# Binder Positions Against a CDP-Alcohol Phosphatidyltransferase

The target is a CDP-alcohol phosphatidyltransferase from Eggerthellales, possibly one domain of it.

Target sequence: MGRQSDEALKLADIDELIHYLMQNHSAYMQWSEVTYYLTDANDIYWRAQNTNELNEKGHFVDCSELIASIREFVDLPFMEGNRSIRDVFDEATFYASVKIDGQGTPVPVI

Starting binder, the first incumbent: HLAAVDPAVRRRVEEHLAPRRDALREAARRLYGDGVDVEAAADYLYAIGFELLVQVVADQGIDDPARIDRLFDSWIRRLLSQ

Here is the predicted structure of the unmutated complex.
């Protein structure tokens, strides 16, 4: 839906990430040279998508199960080495999802 | 009412949720305690969960019964983890 912001989010811990996701519904996470799109489905479930993989419709491919609890989601081991978002939090960099408006200005995707 | 959904999707979800009524009663007991009619509360949770699952199954294009079961179980776990 949007694009990755230029500046990284300043998230002090996993609880700040959880609060950010609940408020903003999506974020990009870069870890191990992969950028993941973290987002909800129907405001009910959470999932991760690998932004380097597109399906035939041009959408990001899901690389995790759909999980209703965000606290369970951050512990879901969907990455290399059975790593979860919590496991890689200190190594990862997070970015907002933004879109470019009709004047070329980045604005939040909300 | 949520957006219209293919009747076949609604039937698939119903077939998977109807046998799970005991899980909904248990969720109702834990959420609302002794002060409410557990059957009425379970009926309410069923109605909400059914419509939510129908929409998700339709939007995500899920036709695998095992995935529908996992979606329901995940939703129940969220309710219980409050």
């Amino acid at each position: 839906m949007g694009r990755q912001s230029d500046e990284a989010l300043k998230l002090a811990d996993i609880d700040e990430l959880i609060h950010y996701l609940m408020q903003n519904h999506s974020a990009y996470m870069q870890w191990s040279e992969v950028t993941y799109y973290l987002t909800d489905a129907n405001d009910i479930y959470w999932r991760a998508q690998n932004t380097n993989e597109l399906n035939e419709k041009g959408h990001f491919v899901d690389c995790s199960e759909l999980i209703a609890s965000i606290r369970e989601f951050v512990d879901l081991p969907f990455m290399e080495g059975n790593r979860s978002i919590r496991d890689v939090f200190d190594e990862a960099t997070f970015y907002a999802s933004v879109k470019i408006d009709g004047q070329g200005t980045p604005v939040p995707v909300i | 009412h949520l957006a219209a959904v293919d009747p076949a999707v609604r039937r698939r979800v119903e077939e998977h949720l109807a046998p799970r009524r005991d899980a909904l009663r248990e969720a109702a007991r834990r959420l609302y305690g002794d002060g409410v009619d557990v059957e009425a509360a379970a009926d309410y949770l069923y109605a909400i969960g059914f419509e939510l699952l129908v929409q998700v199954v339709a939007d995500q294009g899920i036709d695998d019964p095992a995935r529908i079961d996992r979606l329901f179980d995940s939703w129940i776990r969220r309710l219980l983890s409050q």

Everything said here about structure and binding comes from computer prediction, not from measurement.

## W75->M

Helix 3 of the binder carries W75, a large aromatic residue that only grazes the target's I44, Y45 and A68. What happens if a slimmer, flexible methionine takes its place?

The candidate ranks better than the starting design and becomes the incumbent, so M75 is carried forward. The new side chain sits firmly against the target's Y45 and A68, and binder residue V56 now also reaches the target's I44. A likely reason is that methionine, nonpolar but less bulky than tryptophan, fits more closely here.

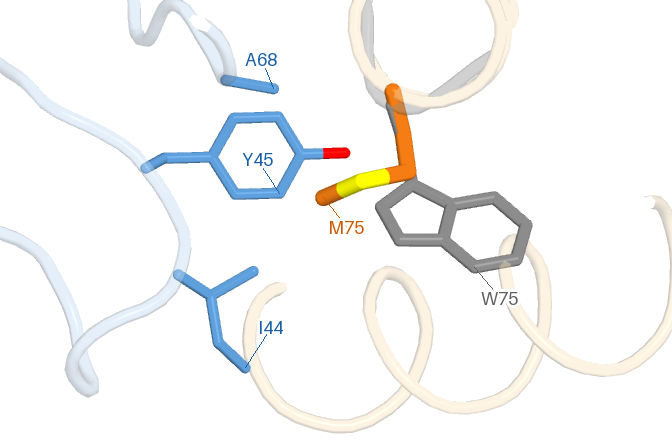
Close-up of W75->M with target residues I44, Y45 and A68; the old side chain is gray, the new one orange and the target blue. Only one of the repeated predictions is pictured each time, with dashes for its possible hydrogen bonds; only those that persist from model to model count as bonds in the text.

## L71->M/F72->L

L71, on binder helix 3, lies against the target's Y45 and L66, and its backbone hydrogen-bonds to Y45. Its neighbor F72 has only slight contact with Y45. Can both be exchanged for other nonpolar residues, L71->M and F72->L?

This candidate scores below the incumbent, which stays. M71 keeps every contact L71 had, and L72 touches Y45 as lightly as F72 did. Elsewhere, binder residue L53 gains contact with Y45, while the R78 side chain trades its hydrogen bond to the backbone of I44 for one to the backbone of A68. These contacts don't clearly explain the drop, and the pair doesn't show which mutation is responsible.

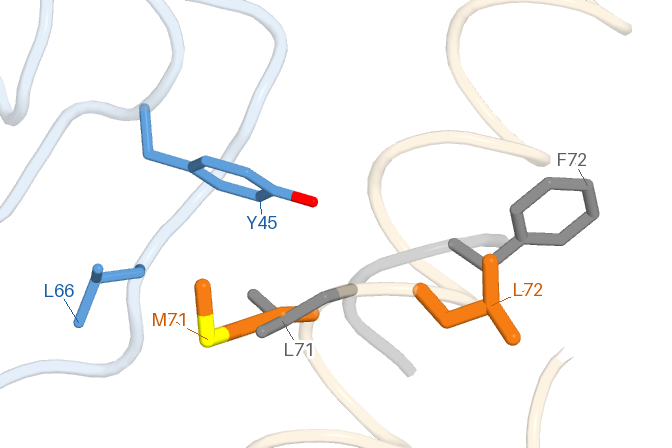
Close-up of L71->M/F72->L with target residues Y45 and L66.

## R78->F

Near the end of binder helix 3, the side chain of R78 hydrogen-bonds to the backbone of the target's I44 and rests against A68 and S69. Would an aromatic ring do as well in that spot?

The candidate ranks far worse, and the incumbent keeps R78. The model no longer settles on a binding pose it trusts, so there are no new contacts to read. Phenylalanine can't make the side-chain hydrogen bond that arginine makes, which probably contributes to the loss.

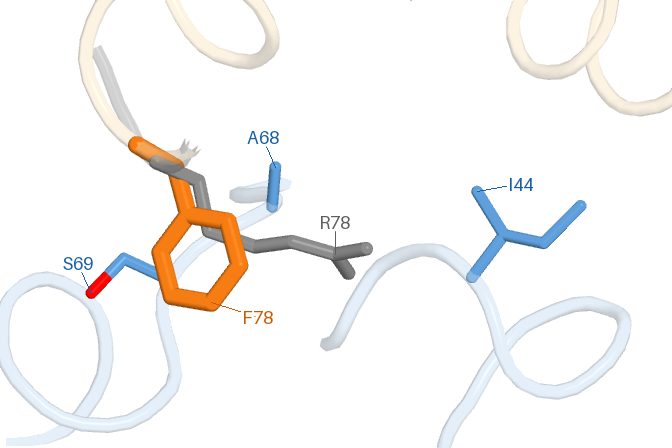
Close-up of R78->F, with the variant laid onto the earlier design's pose, and target residues I44, A68 and S69.

## L71->M/R78->F

Does R78->F fare differently when L71->M comes with it? In the incumbent, L71 covers the target's Y45 and L66 and bonds to Y45 through its backbone, while R78 holds the backbone of I44 and lies along A68 and S69.

The pair is expected to be a far weaker binder than the incumbent, which is unchanged. Again the prediction offers no dependable pose. Since R78->F alone gives an equally poor class of result, the outcome says little about L71->M.

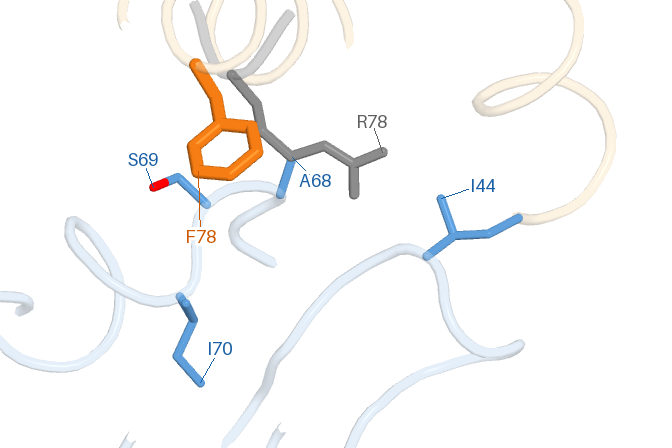
Close-up of R78->F from this pair, with the variant laid onto the earlier design's pose, and target residues I44, A68, S69 and I70.

## L52->Q/R78->F

L52, on binder helix 2, makes nonpolar contact with the target's I44. What if it becomes the polar glutamine while R78, with its hydrogen bond to the I44 backbone and its contacts to A68 and S69, becomes phenylalanine?

The candidate is a poorer predicted binder, though the fall is not as steep as for R78->F alone. The incumbent stays. Here the pose is readable: Q52 still touches I44, and F78 still lies on A68 and S69, but the hydrogen bond from position 78 is gone. That lost bond may explain part of the decline; the share due to L52->Q remains unknown.

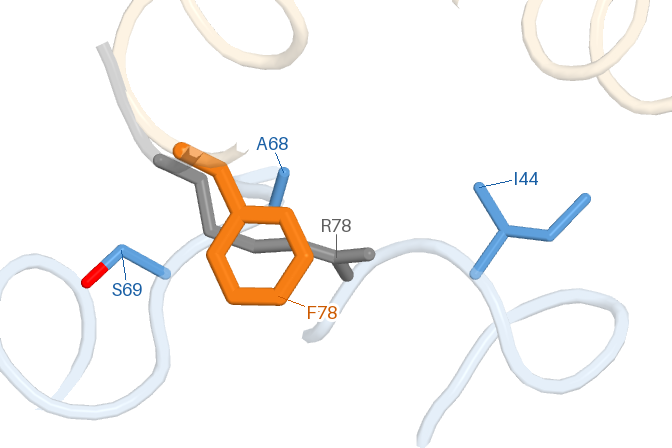
Close-up of R78->F from this pair with target residues I44, A68 and S69.

## V36->A

V36 sits on helix 2 of the binder and has no steady contact with the target. Does trimming it to alanine matter?

Hardly at all: the candidate ranks about level with the incumbent, which is retained with V36. A36 has no steady target contact either. The neutral result fits a position away from the interface.

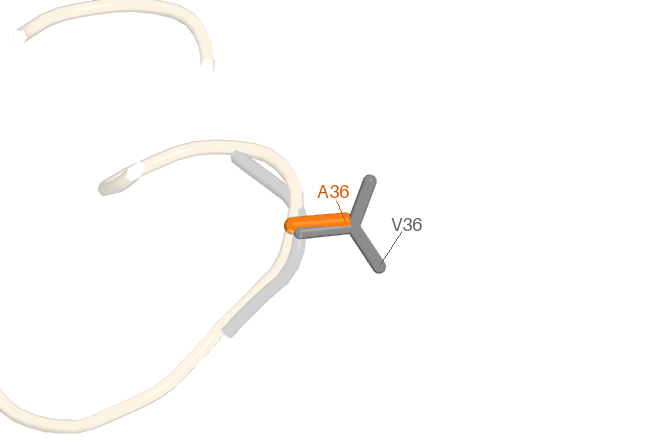
Close-up of V36->A, with no target residue close enough to be drawn.

## R70->Q/L71->R

Two neighbors on binder helix 3 change together. R70 forms a salt bridge with the target's E65, and L71 covers Y45 and L66 while its backbone bonds to Y45. What follows when the charge at 70 is removed and a charge is placed at 71?

The predicted effect is a severe impairment of binding, and neither mutation is carried forward. No trustworthy pose remains. The chemistry gives two plausible causes, since glutamine can't form a salt bridge and a charged arginine suits a nonpolar contact poorly, but the pair can't separate them.

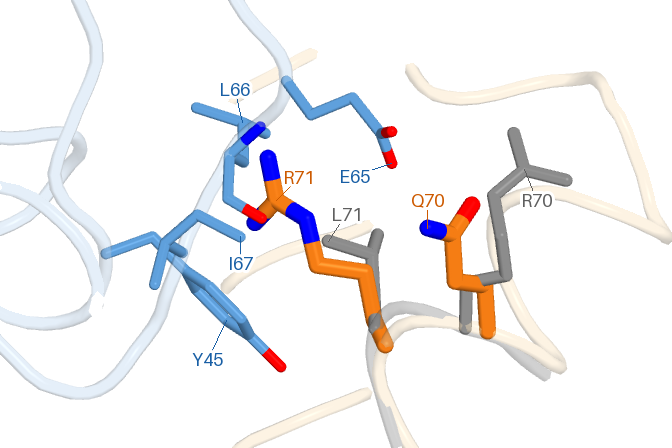
Close-up of R70->Q/L71->R, with the variant laid onto the earlier design's pose, and target residues Y45, E65, L66 and I67.

## L52->I/L71->F

Can the nonpolar contacts be reshaped without adding polarity? Here L52, which touches the target's I44, becomes isoleucine, and L71, set against Y45 and L66 with a backbone bond to Y45, becomes phenylalanine.

The candidate scores far below the incumbent, which stands. The whole pose shifts. I52 reaches N42, I44 and Y45, but F71 now meets E65 and L66 and loses Y45 altogether. Binder residue V56 leaves N42 and I44 for L66, and D59 gives up its hydrogen bond to N42. The backbones of A58 and D59 pick up bonds to the target's K57 and N55. The larger ring at 71 may not fit the original arrangement, though L52->I could also play a part.

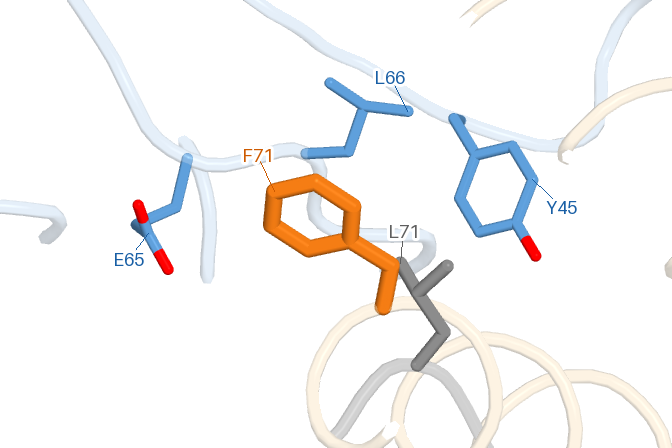
Close-up of L71->F from this pair with target residues Y45, E65 and L66.

## R77->H

R77, on binder helix 3, forms a salt bridge with the target's E72, a helix residue. Is histidine, also able to hydrogen-bond but less reliably charged, an adequate stand-in?

The candidate ranks worse than the incumbent, so R77 stays. H77 does remain in touch with E72, through a hydrogen bond and direct contact. The likely cost is the weaker charge pairing with the acidic E72.

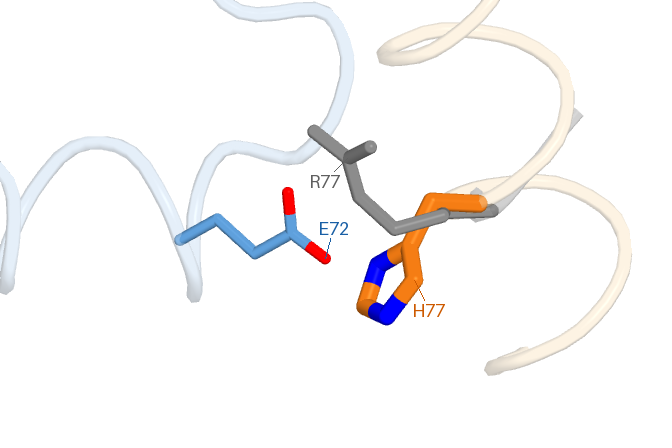
Close-up of R77->H with target residue E72.

## L71->I/R77->N

What if the salt bridge from R77 to the target's E72 is removed with asparagine, while L71, in contact with Y45 and L66 and backbone-bonded to Y45, becomes the branched isoleucine?

This is expected to be a much weaker binder, and the incumbent holds its place. The model gives no pose worth reading. Asparagine carries no charge to pair with E72, a probable handicap, but the effect of L71->I is not isolated.

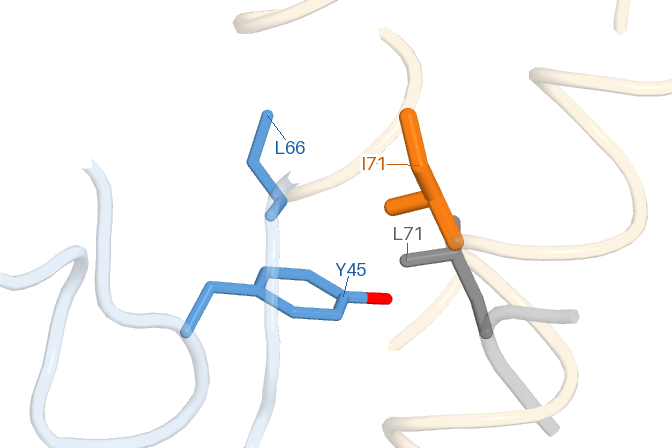
Close-up of L71->I from this pair with target residues Y45 and L66.

## L52->W/R67->N

L52 touches the target's I44 from binder helix 2; R67, on helix 3, only brushes L66. How does the interface respond to a bulky tryptophan at 52 and a shorter, uncharged asparagine at 67?

Binding is predicted to be badly impaired, and the incumbent is kept. With no reliable pose, the new contacts can't be described. Tryptophan's size is a possible problem, but nothing here separates it from the change at 67.

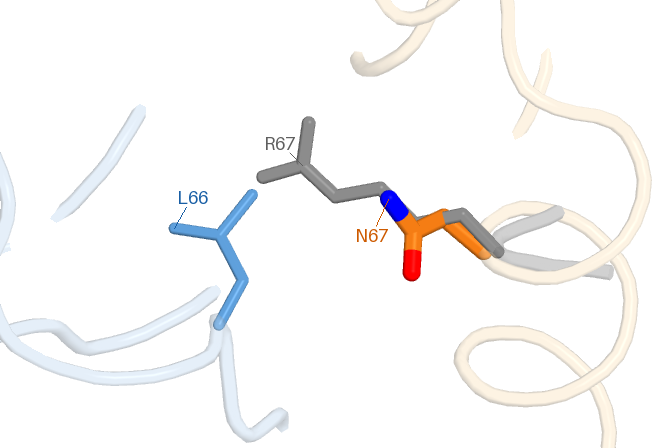
Close-up of R67->N from this pair, with the variant laid onto the earlier design's pose, and target residue L66.

## I62->Y/R77->N

I62 lies in a binder loop and has marginal contact with the target's L66. Can a larger tyrosine there offset the loss of the salt bridge between R77 and E72 when R77 becomes asparagine?

It doesn't appear to: the candidate ranks far below the incumbent, which remains as it was. The predicted pose is again unreliable. Losing the charge at 77 is a reasonable suspect, as in the previous pair with R77->N, yet I62->Y may also contribute.

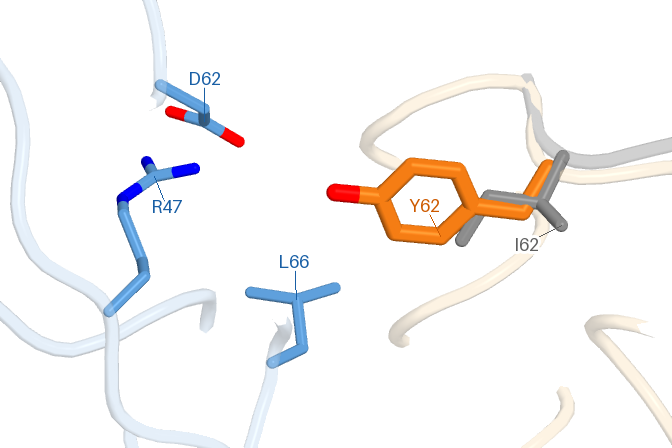
Close-up of I62->Y from this pair, with the variant laid onto the earlier design's pose, and target residues R47, D62 and L66.

## M75->E

M75, inherited from the first candidate, rests against the target's Y45 and A68. Would a negatively charged glutamate be accepted there?

The candidate is a far poorer predicted binder, and M75 stays in the incumbent. No pose is predicted with confidence. Placing a charge where a nonpolar side chain had been in contact is the likely difficulty.

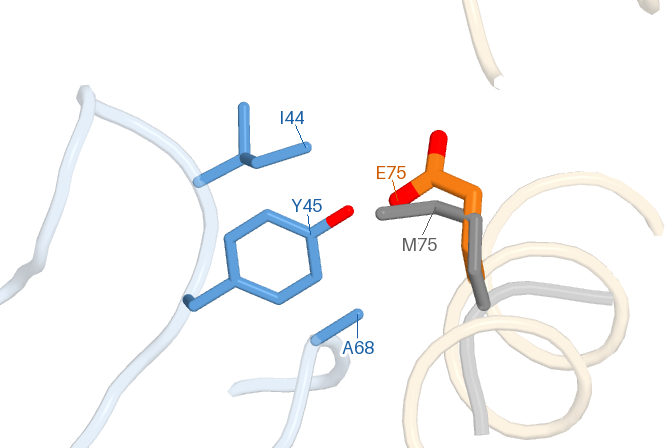
Close-up of M75->E with target residues I44, Y45 and A68.

## R67->G/R78->Y

Could tyrosine, an aromatic residue with a polar hydroxyl, replace R78, which bonds to the backbone of the target's I44 and lies on A68 and S69? In the same candidate R67, barely in contact with L66, becomes glycine.

The pair scores below the incumbent, which is retained. Y78 still covers A68 and S69 but lacks the hydrogen bond to I44, and G67 has no steady target contact. The missing bond is a plausible reason, as with phenylalanine at 78, although R67->G may matter too.

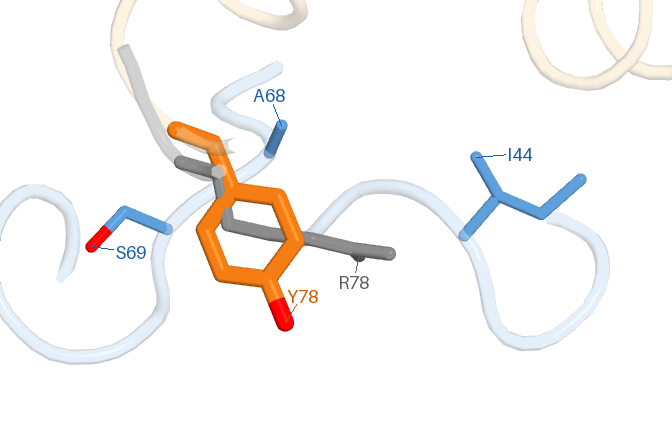
Close-up of R78->Y from this pair with target residues I44, A68 and S69.

## L52->W/M75->I

What do a larger side chain at 52 and a branched one at 75 do together? L52 touches the target's I44, and M75 contacts Y45 and A68.

The candidate ranks far worse, leaving the incumbent in place. W52 still meets I44, and R78 gains a hydrogen bond to the backbone of A68, but I75 keeps only A68 and loses Y45. That lost contact may be part of the cause; the pair alone can't assign it.

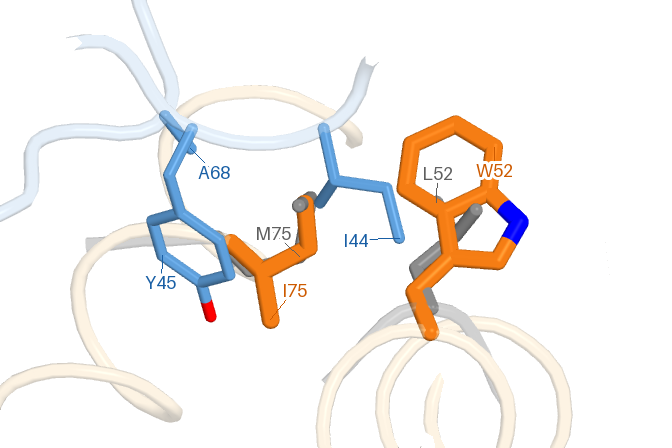
Close-up of L52->W/M75->I with target residues I44, Y45 and A68.

## S74->M

S74 is a small polar residue on binder helix 3 whose side chain hydrogen-bonds to the backbone of the target's A68. Can a longer, nonpolar methionine work here as it does at 75?

The prediction is a far weaker binder, and S74 remains. The model finds no pose it can stand behind. Methionine is bulkier and can't replace serine's hydrogen bond, so either property could be to blame.

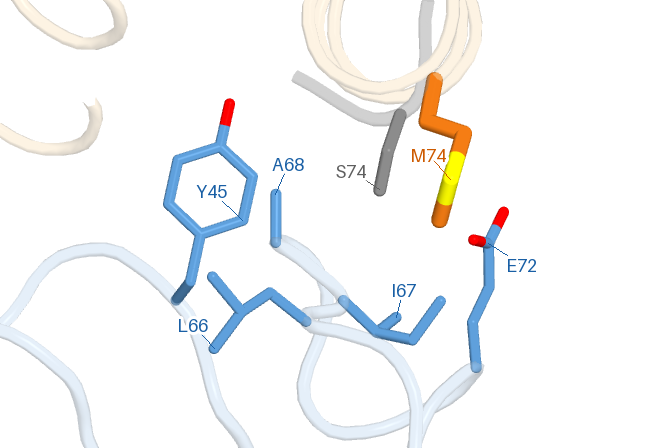
Close-up of S74->M, with the variant laid onto the earlier design's pose, and target residues Y45, L66, I67, A68 and E72.

## D59->S/L71->I

On binder helix 2, D59 hydrogen-bonds to the target's N42 and sits against it. What if it shrinks to serine while L71, the residue covering Y45 and L66, becomes isoleucine?

The candidate falls far behind the incumbent, and neither mutation is kept. No dependable pose emerges. Serine is smaller and uncharged, so it may hold N42 less well, but L71->I is an equally open explanation.

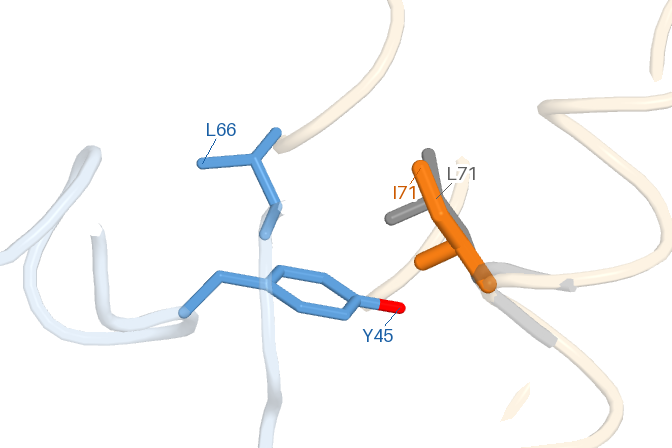
Close-up of L71->I from this pair, with the variant laid onto the earlier design's pose, and target residues Y45 and L66.

## M75->I

Is isoleucine at 75 acceptable when nothing else changes? M75 touches the target's Y45 and A68, and both residues are nonpolar.

It ranks far worse than the incumbent, so M75 stays. The pose is no longer reliable. Nonpolar character alone therefore seems insufficient; isoleucine's branched, stiffer shape may suit this spot less well than methionine. The result also shows that M75->I is damaging without L52->W.

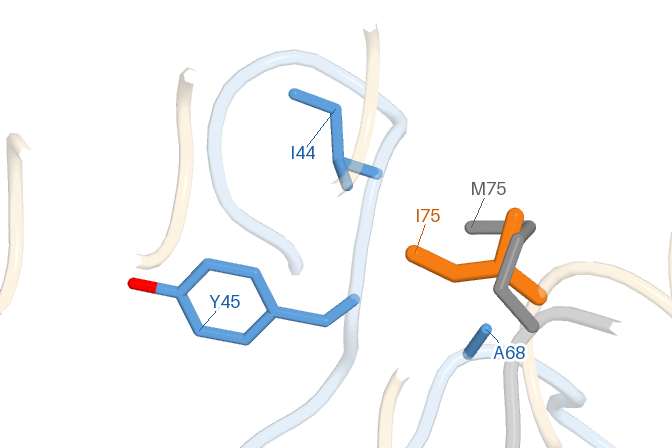
Close-up of M75->I with target residues I44, Y45 and A68.

## Q60->N/L71->M

Q60, at the end of binder helix 2, comes only loosely near the target's A41, N42 and R47 in the incumbent. L71 covers Y45 and L66, with its backbone bonded to Y45. What does shortening Q60 to asparagine do alongside L71->M?

The candidate ranks better and becomes the new incumbent, carrying both mutations. N60 hydrogen-bonds to R47, and M71 preserves all of L71's contacts. V56 also reaches A41, and R78 adds a hydrogen bond to the backbone of A68. The firmer polar contact at 60 may help, but the two mutations aren't separated.

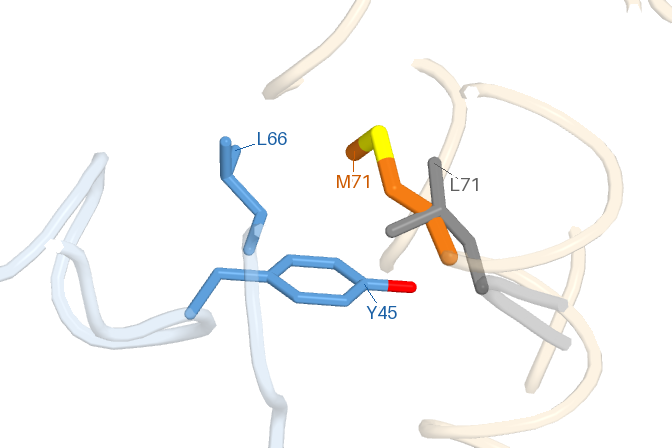
Close-up of L71->M from this pair with target residues Y45 and L66.

## The final design

The last incumbent is the overall best, and it ranks far better than the starting design. It differs by three mutations: Q60->N, L71->M and W75->M.

Final sequence: HLAAVDPAVRRRVEEHLAPRRDALREAARRLYGDGVDVEAAADYLYAIGFELLVQVVADNGIDDPARIDRMFDSMIRRLLSQ

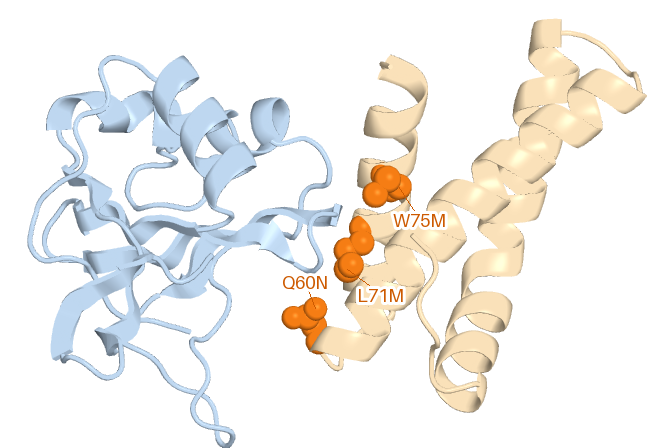
The whole final complex, with the target pale blue, the binder pale orange, and the side chains that differ from the start shown as orange spheres.

## What this target wants from a binder

The predictions favor a nonpolar core on binder helices 2 and 3, framed by polar and charged contacts. At 75, facing the target's Y45 and A68, methionine is the best of the four residues tried; tryptophan ranks lower, and isoleucine and glutamate each do severe harm alone. At 71, leucine and methionine both preserve contact with Y45 and L66. Phenylalanine, isoleucine and arginine appear only in failing pairs, so they are doubtful rather than excluded.

On helix 2, L52 and V56 supply nonpolar contact around I44. Replacements at 52 were tried only in pairs, all ranking lower, so keeping leucine is the cautious choice. D59 bonds to N42, and N60 bonds to R47 in the final design, though neither position was tested alone.

Along helix 3, positive charge suits the acidic target residues: R70 pairs with E65 and R77 with E72. Histidine at 77 is predicted to weaken binding, while the evidence against uncharged residues at 70 and 77 comes from pairs. R67 pairs with D62 in the final design. R78 should keep its hydrogen-bonding side chain, since aromatic replacements rank lower each time, and S74 should stay small and polar to reach the backbone of A68.

The main things to avoid are charge or branching at 75, bulk at 74, and loss of the arginine at 78. Changes away from the interface, such as V36->A, are expected to matter little.